Q: The target is the TfoX-like protein from Roseobacteraceae: MALGDSDIAFALELFEPLGDLTTRRMFGGMAIYHQGVIFALLRSDATLLLKAEGDFRARLEADGWDRWTHTRKNGTETSMPYYIIPSEVLDDPESASDLARASLDSR

The starting antibody Fv, with heavy (H:) and light (L:) chains each numbered sequentially, is: VH: QVQLQESGGGLVQPRGSLKLSCAASGFTFSSHRMNWVRQAPGKGLEWVARILTKASSYATYYADSVRDRFTISRDDSQSMLYLQMNNLKTEDTGIYYCVRYTKVKSFDYWGQGTTLTVSS VL: DIQLTQSPSSLAVSAGEKVTMNCKSSQNLFLSIVQRNLLAWYRQKPGQSPKLLIYWASTRDSGVPDRFTGSGSGTDFTLTISSVQAEDLAVYYCKQYLSGDTFGGGTKLEIK

Modelled complex:
């Protein structure tokens, strides 16, 4: 399914409390930045992901968040430092914004 | 609990002006987009205006029917929403509701409304 | 420019009867990122402000009785009241919140 304008608008509204958001189109998707620092990625299938490093990554994994994996041409998997935002977080804009701040702080 | 209380309605002549106020309590006002919705006598609901939060530079949006005549504004320190209405027309007559917005629930809380009558 | 058409414009039923009212959207209201239809239903009793009943097309707001059911997807939505009570005398509005905010014209429910 192609990424629609309403999906992009939803994602930007979700992170509105951070302010100073910018975007860059990726091949079929959208990268989301705060003050020039990427913290989220909206894939072409409308999956919204949060970038996580360090202790924050460990927290998300302990909470059961699914990590984005990519299969290379040779069949091996490469893990990306991006985690699929669960539906219960998408339904709670305050929680989503708090986690976005934690993502930014983990950098 | 969430409360929204409108005031400032009244009787105004055509081409007149009036400013509506809405006092908010029971939630973090500064973190919510706020709206005005109106209802003409015996008619349906019509969205009028929206103001975003500080994070979005308080951007404003208006229905075509009121653009350039109405100005929505907010004071986050006092938890107040305003609607300045200029060059009023008889078709602006109705009940004006202060309305909270969330992305999940849409317009989830409404005030009791304040009545504007525009008549010569 | 999403338009909502509600039908019927009015109806009258006896207490205890089932009522169905419809809302048709000019555009698909399904939002892929959350897998939900962004349609709400409101009840406005005489002399009162509107009250939210249903969001996401089918989710009852807190405190809304089980007799109210929202259903449908895409462009066609339905509000059903399984056993109408006297207090259900009201005008019911659908509203889309996918792009901007648009209300339907309302369905007036009268109780005989």
């Amino acid at each position: 399914m192609a990424l629609g304008d309403s999906d992009i608008a939803f994602a930007l509204e979700l992170f509105e409390p951070l302010g100073d958001l910018t975007t860059r189109r990726m091949f079929g998707g959208m990268a989301i930045y705060h003050q020039g620092v990427i913290f989220a990625l909206l894939r072409s299938d409308a999956t919204l992901l949060l970038k996580a490093e360090g202790d924050f990554r460990a927290r998300l994994e302990a909470d059961g968040w699914d990590r984005w994996t990519h299969t290379r041409k040779n069949g091996t998997e490469t893990s990306m430092p991006y985690y699929i935002i669960p539906s219960e977080v998408l339904d709670d804009p305050e929680s989503a914004s708090d986690l976005a701040r934690a993502s930014l702080d983990s950098r | 609990q969430v409360q929204l209380q409108e005031s400032g309605g009244g009787l105004v002549q055509p081409r007149g002006s009036l400013k509506l106020s809405c006092a908010a309590s029971g939630f973090t006002f500064s973190s919510h987009r706020m709206n005005w919705v109106r209802q003409a006598p015996g008619k349906g609901l019509e969205w009028v205006a929206r103001i975003l939060t500080k994070a979005s530079s308080y951007a404003t949006y208006y229905a075509d029917s009121v653009r350039d005549r109405f100005t929505i504004s907010r004071d986050d320190s006092q938890s107040m929403l305003y609607l300045q209405m200029n060059n009023l027309k008889t078709e602006d007559t109705g009940i004006y509701y202060c309305v909270r917005y969330t992305k999940v629930k849409s317009f989830d809380y409404w005030g009791q409304g304040t009545t504007l009558t525009v008549s010569s | 420019d999403i338009q909502l058409t509600q039908s019927p414009s009015s109806l009258a039923v006896s207490a205890g009867e089932k009522v169905t009212m419809n809302c048709k959207s000019s555009q698909n209201l399904f939002l892929s990122i959350v897998q939900r239809n962004l349609l709400a239903w409101y009840r406005q009793k005489p002399g009162q402000s509107p009250k939210l009943l249903i969001y996401w097309a089918s989710t009852r707001d807190s405190g809304v009785p089980d007799r109210f059911t929202g259903s449908g997807s895409g462009t066609d939505f339905t509000l059903t009241i399984s056993s109408v009570q006297a207090e259900d005398l009201a005008v019911y509005y659908c509203k889309q919140y996918l792009s901007g905010d648009t209300f339907g014209g309302g369905t007036k429910l009268e109780i005989k």

A: All structures and binding outcomes here come from computational prediction, not measurement.

Q: Is L:Leu31 to His predicted to give the target a stronger partner than the starting design?

A: No, a far weaker one. In CDR-L1, the leucine rests against the target's Ser6, Asp7 and Phe10. With histidine the complex cannot be modelled reliably, so its contacts are unknown. A polar ring may be a poor replacement for a greasy side chain beside Phe10.

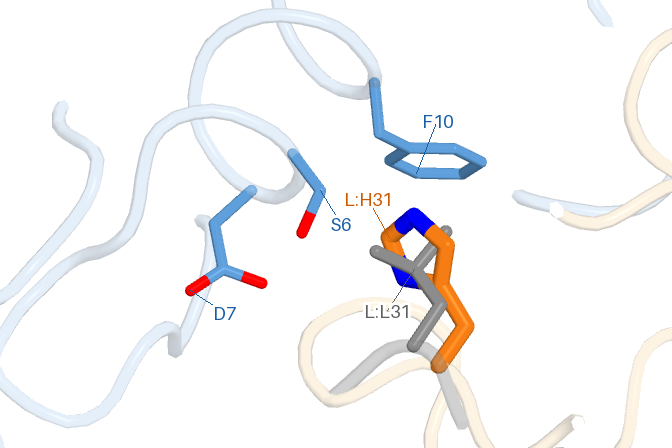
L:Leu31 to His near Ser6, Asp7 and Phe10, with the old side chain gray, the new one orange and target residues blue. Only one of the repeated predictions is pictured each time, with dashes for its possible hydrogen bonds; the text goes by what most predictions agree on, which may be fewer bonds.

Q: Does the L:Ile33 to Tyr mutant lose predicted affinity?

A: Yes, a great deal. This CDR-L1 isoleucine nestles among the target's Asp7, Phe10, Ala11, Leu42 and Leu48, and its backbone hydrogen-bonds to Asp7. Tyrosine yields no trustworthy binding arrangement, perhaps because it is too bulky for that mostly hydrophobic recess.

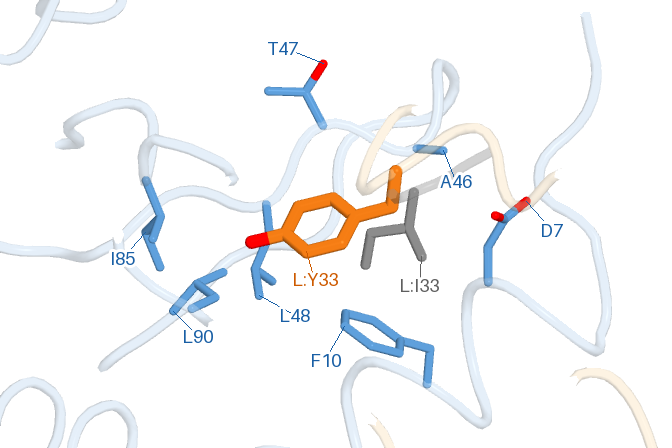
L:Ile33 to Tyr, with target residues including Asp7, Phe10 and Leu48.

Q: How would H:Ser56 to Arg change the modelled interaction?

A: It would weaken it. The CDR-H2 serine touches and hydrogen-bonds to the target's Glu16, while arginine forms a salt bridge there. The contacts don't explain the loss, though H:Arg33 already pairs with Glu16, so another positive charge may add little. The starting sequence remains the working design.

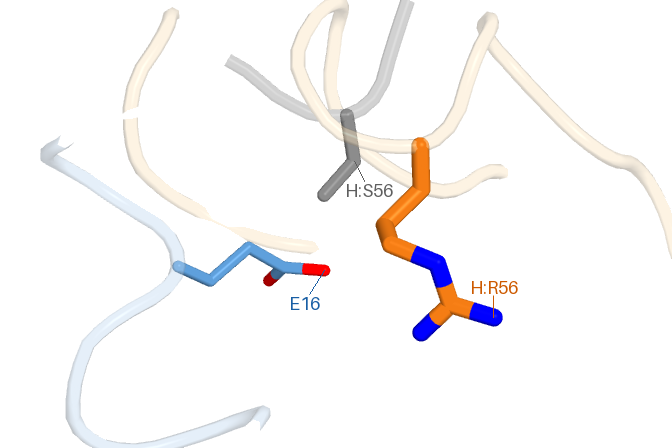
H:Ser56 to Arg beside the target's Glu16.

Q: Is H:Val104 to Glu expected to make a stronger partner?

A: No, a weaker one. The CDR-H3 valine lies against the target's Asp91 and Pro93, whereas glutamate only grazes Asp91. Losing nonpolar contact and bringing two acids together probably both hurt.

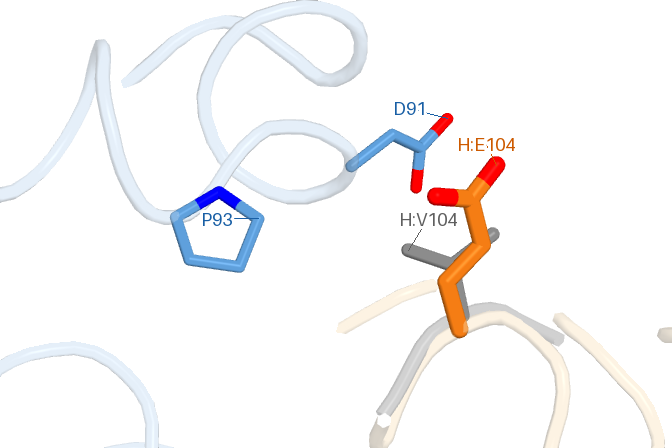
H:Val104 to Glu near the target's Asp91 and Pro93.

Q: Does H:Lys103 to Phe cost predicted affinity?

A: No, it gains affinity and becomes the working design. The CDR-H3 lysine contacts the target's Phe10 and Glu13, forming a salt bridge with the latter. Phenylalanine gives up the bridge but touches both residues and adds Leu14 and Pro93. Covering this hydrophobic patch seems to outweigh the charge pair and two losses elsewhere: H:Ala55's contact with Glu16 and L:Ser32's backbone hydrogen bond to Asp7.

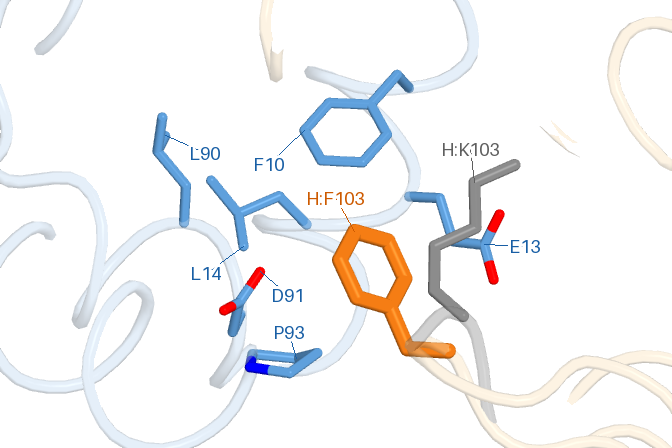
H:Lys103 to Phe, with target residues including Phe10, Glu13, Leu14 and Pro93.

Q: How would H:Ala55 to Pro together with L:Leu31 to Glu change the predicted interaction?

A: It would weaken it greatly. The CDR-H2 alanine touches the target's Pro17, and the leucine covers Ser6, Asp7 and Phe10, but the mutant has no dependable docked structure. Glutamate could repel Asp7, and proline could distort its loop. Their effects can't be separated.

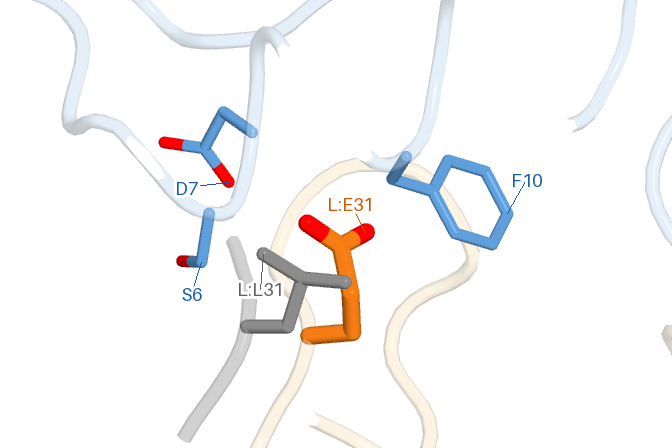
L:Leu31 to Glu near the target's Ser6, Asp7 and Phe10.

Q: Does L:Ser32 to Arg give a stronger partner in the predictions?

A: Yes, a stronger one, and it is carried forward. The CDR-L1 serine only brushes the target's Asp7 and Ala46. Arginine settles against Ala46 and hydrogen-bonds to the backbone of Ala2, so its length apparently turns an underused position into an extra anchor.

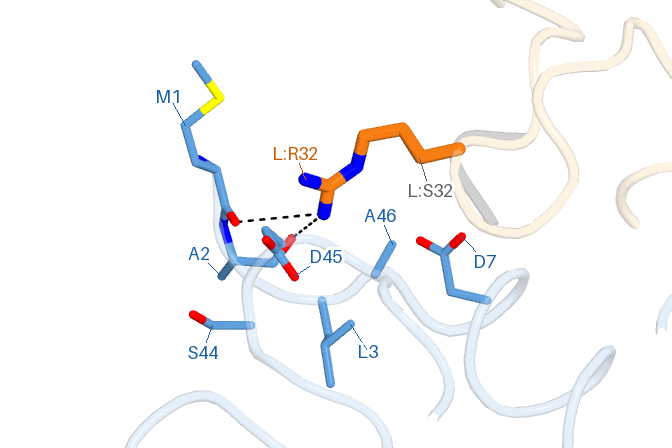
L:Ser32 to Arg, with target residues including Met1, Ala2, Asp7 and Ala46.

Q: Does the mutant combining H:Phe103 to Leu and H:Ser106 to Asn lose computed affinity?

A: No, it gains, and both substitutions enter the working design. Leucine keeps the ring's contacts with the target's Phe10, Glu13, Leu14 and Pro93, while CDR-H3 position 106 makes no consistent contact either way. Elsewhere, H:Val104 gains contact with Pro93 and L:Arg32 a backbone hydrogen bond to Asp7, while L:Val34 leaves Leu90. The loops may sit better, but neither substitution can be credited alone.

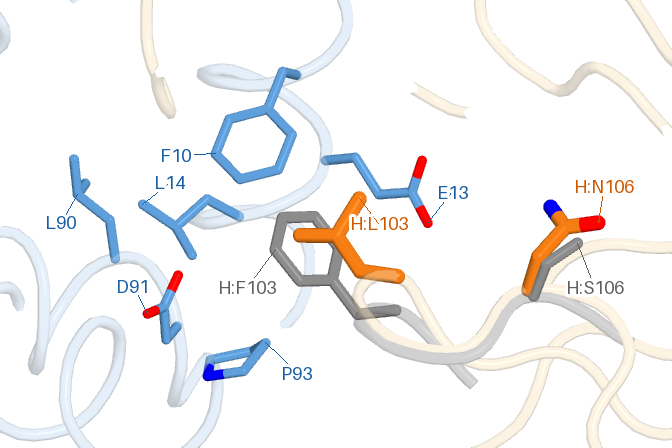
H:Phe103 to Leu and H:Ser106 to Asn, with target residues including Phe10, Leu14 and Pro93.

Q: What would H:Leu103 to Ala plus L:Val34 to Trp do to the modelled interaction?

A: They would weaken it. Alanine loses the target's Phe10 and Leu14 and scarcely reaches Glu13 and Pro93. In CDR-L1, tryptophan keeps valine's contact with Phe10 and adds a hydrogen bond to Asp91. Uncovering the hydrophobic patch is a plausible cause, though the tryptophan may contribute.

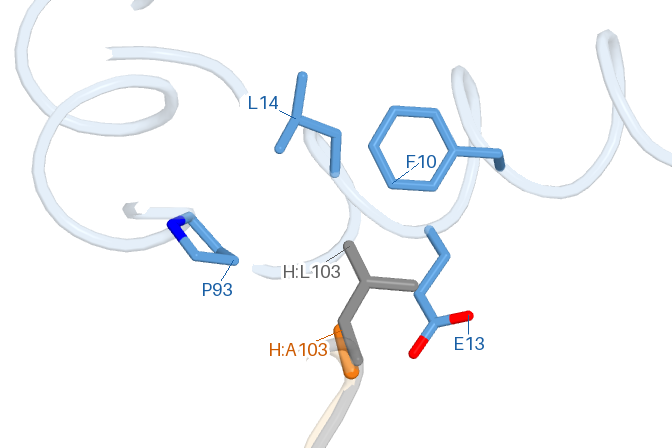
H:Leu103 to Ala near the target's Phe10, Glu13, Leu14 and Pro93.

Q: Is H:Leu103 to Phe with L:Ile33 to Asn predicted to make a stronger partner?

A: No, a weaker one. Phenylalanine keeps leucine's contacts and adds the target's Asp91. Asparagine retains Phe10 and hydrogen-bonds to the Ala46 backbone, but loses Asp7, Ala11, Leu42 and Leu48. L:Arg32 swaps its backbone bond to Asp7 for a salt bridge, L:Leu31 leaves Asp7, and H:Val104 leaves Pro93. A polar residue in the recess may unsettle CDR-L1, but that substitution isn't isolated here.

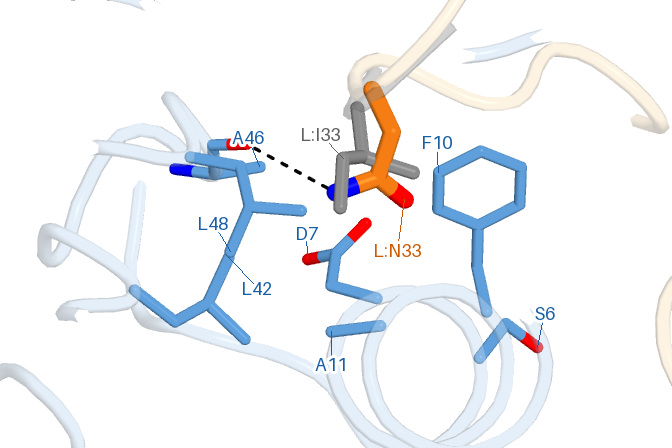
L:Ile33 to Asn, with target residues including Asp7, Phe10, Leu42 and Ala46.

Q: Does L:Ser99 to Asn lose predicted affinity?

A: No, affinity is about preserved. Either residue at this CDR-L3 position only skims the target's Ser6, so little seems at stake, although H:Val104 loses contact with Asp91. The working design keeps serine.

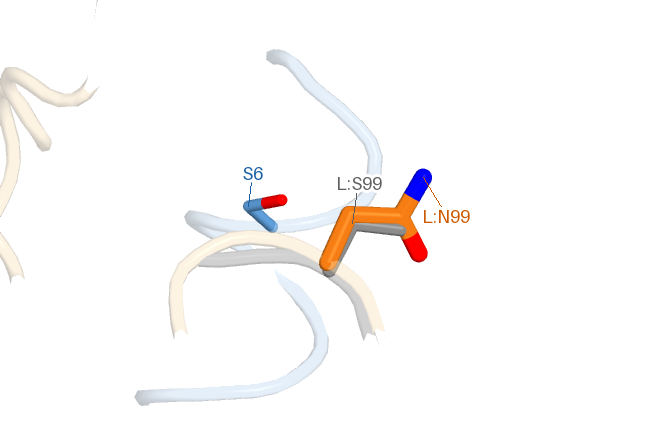
L:Ser99 to Asn beside the target's Ser6.

Q: How would L:Ile33 to Val change the computed interaction?

A: It likely wouldn't change it, so isoleucine stays. Valine no longer reaches the target's Ala11, Leu42 or Leu48, but still touches Asp7 and Phe10 and keeps the backbone hydrogen bond to Asp7. Those retained contacts may matter more than filling the recess completely.

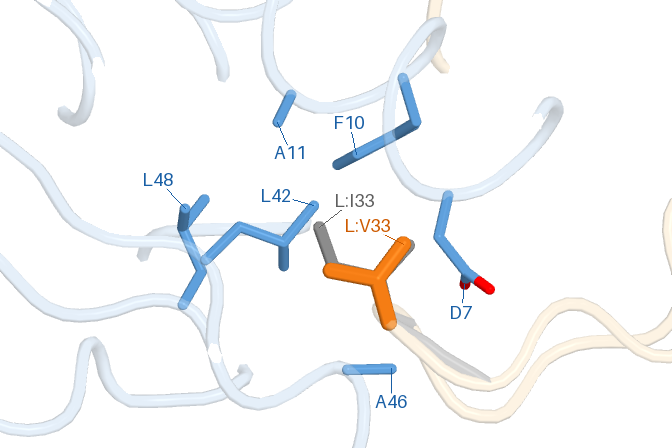
L:Ile33 to Val, with target residues including Asp7, Phe10, Ala11, Leu42 and Leu48.

Q: Is H:Leu52 to Met expected to give a stronger partner?

A: No, a roughly equivalent one, and it isn't adopted. Both side chains make only marginal contact with the target's Glu16 from CDR-H2, which suggests a peripheral position. H:Val104 again slips off Asp91 without evident cost.

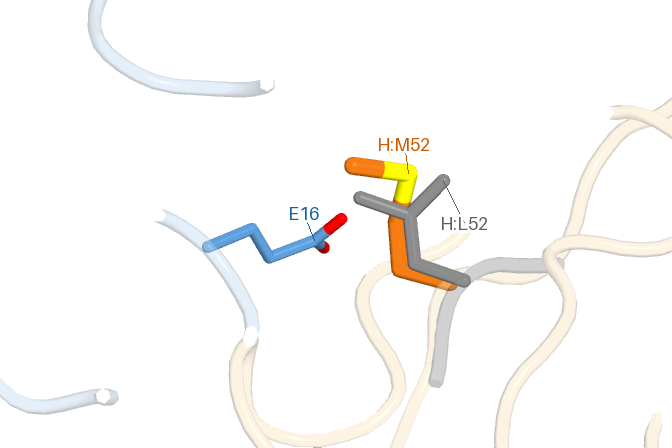
H:Leu52 to Met beside the target's Glu16.

Q: Does the H:Tyr101 to Asn mutant lose modelled affinity?

A: No, it holds about level, and tyrosine is retained. The CDR-H3 tyrosine leans on and hydrogen-bonds to the target's Glu13, which asparagine hardly reaches. H:Val104 also loses Asp91. The tyrosine may be dispensable because H:Arg33 forms a salt bridge with the same glutamate.

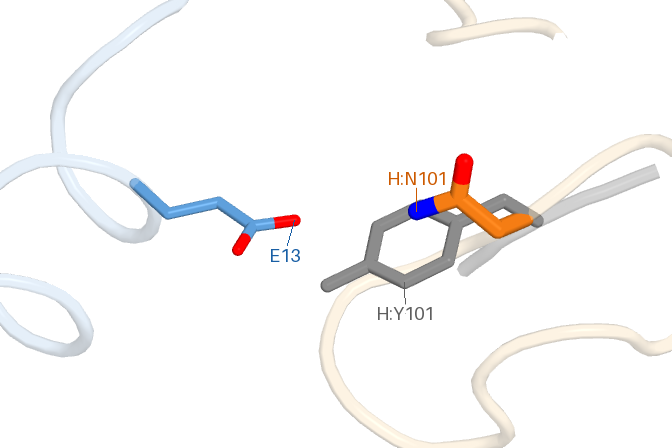
H:Tyr101 to Asn beside the target's Glu13.

Q: How would L:Ile33 to Met with L:Val34 to Glu change the predicted interaction?

A: They would weaken it. Methionine reproduces isoleucine's contacts. Glutamate keeps the target's Phe10 and adds Leu90, but brings its negative charge close to Asp91, and L:Arg32 loses its backbone bond to Asp7. Repulsion is a likely explanation, though neither substitution is tested alone.

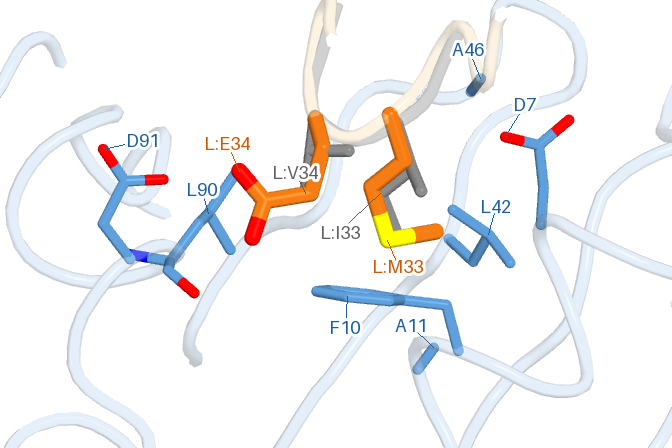
L:Ile33 to Met and L:Val34 to Glu, with target residues including Phe10, Leu90 and Asp91.

Q: Is L:Trp56 to Lys predicted to give a stronger partner?

A: No, a comparable one, so tryptophan stays. In CDR-L2, it lies against the target's Asp91. Lysine forms a salt bridge there, but L:Arg36 loses its own, so one charge pair seems simply to replace another.

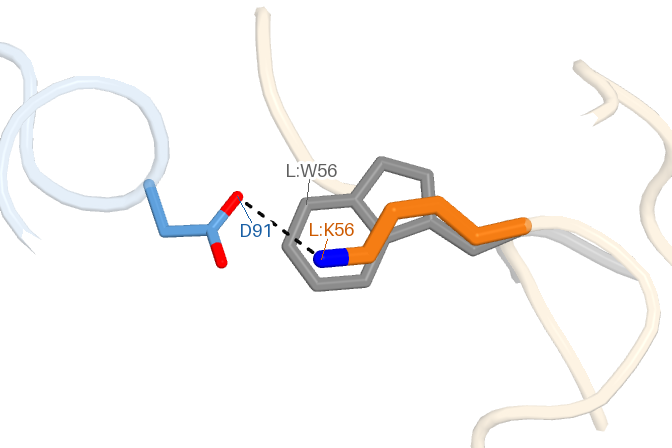
L:Trp56 to Lys beside the target's Asp91.

Q: Which design is best overall?

A: The one carrying H:Lys103 to Leu, H:Ser106 to Asn and L:Ser32 to Arg. It is predicted to bind far better than the start, with a confidently modelled interface: VH: QVQLQESGGGLVQPRGSLKLSCAASGFTFSSHRMNWVRQAPGKGLEWVARILTKASSYATYYADSVRDRFTISRDDSQSMLYLQMNNLKTEDTGIYYCVRYTLVKNFDYWGQGTTLTVSS VL: DIQLTQSPSSLAVSAGEKVTMNCKSSQNLFLRIVQRNLLAWYRQKPGQSPKLLIYWASTRDSGVPDRFTGSGSGTDFTLTISSVQAEDLAVYYCKQYLSGDTFGGGTKLEIK

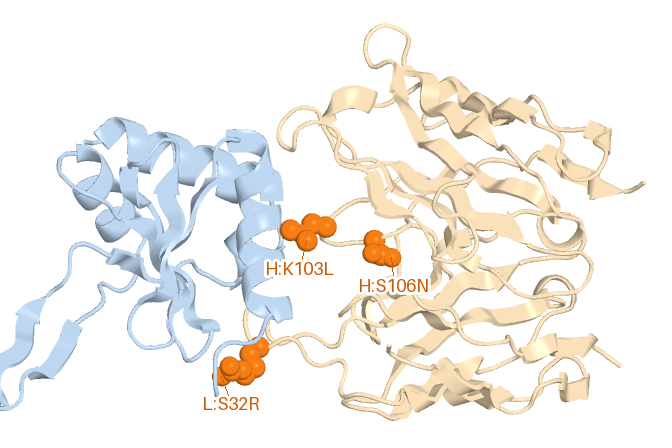
The final complex, with the target pale blue, the binder pale orange and side chains that differ from the start as orange spheres.

Q: What does this target want from a binder?

A: The predictions favor nonpolar coverage around the target's Phe10. That means leucine at L:31, a moderately sized aliphatic residue such as isoleucine or valine at L:33, and a substantial hydrophobic residue, leucine or phenylalanine, at H:103 to reach Leu14 and Pro93. Valines at L:34 and H:104 border this patch.

Around it, they favor arginine at L:32 to reach the target's N-terminal backbone, and serine over arginine at H:56. The best design also pairs H:Arg33 with Glu13 and Glu16, and L:Arg36 with Asp91, though neither arginine is varied. H:52, H:101, L:56 and L:99 each tolerate the one alternative tried.

They argue against histidine at L:31, tyrosine at L:33 and an acid at H:104. Paired substitutions also suggest avoiding acids at L:31 and L:34, asparagine at L:33 and alanine at H:103. Although the site is acidic, adding a salt bridge does not by itself improve predicted binding.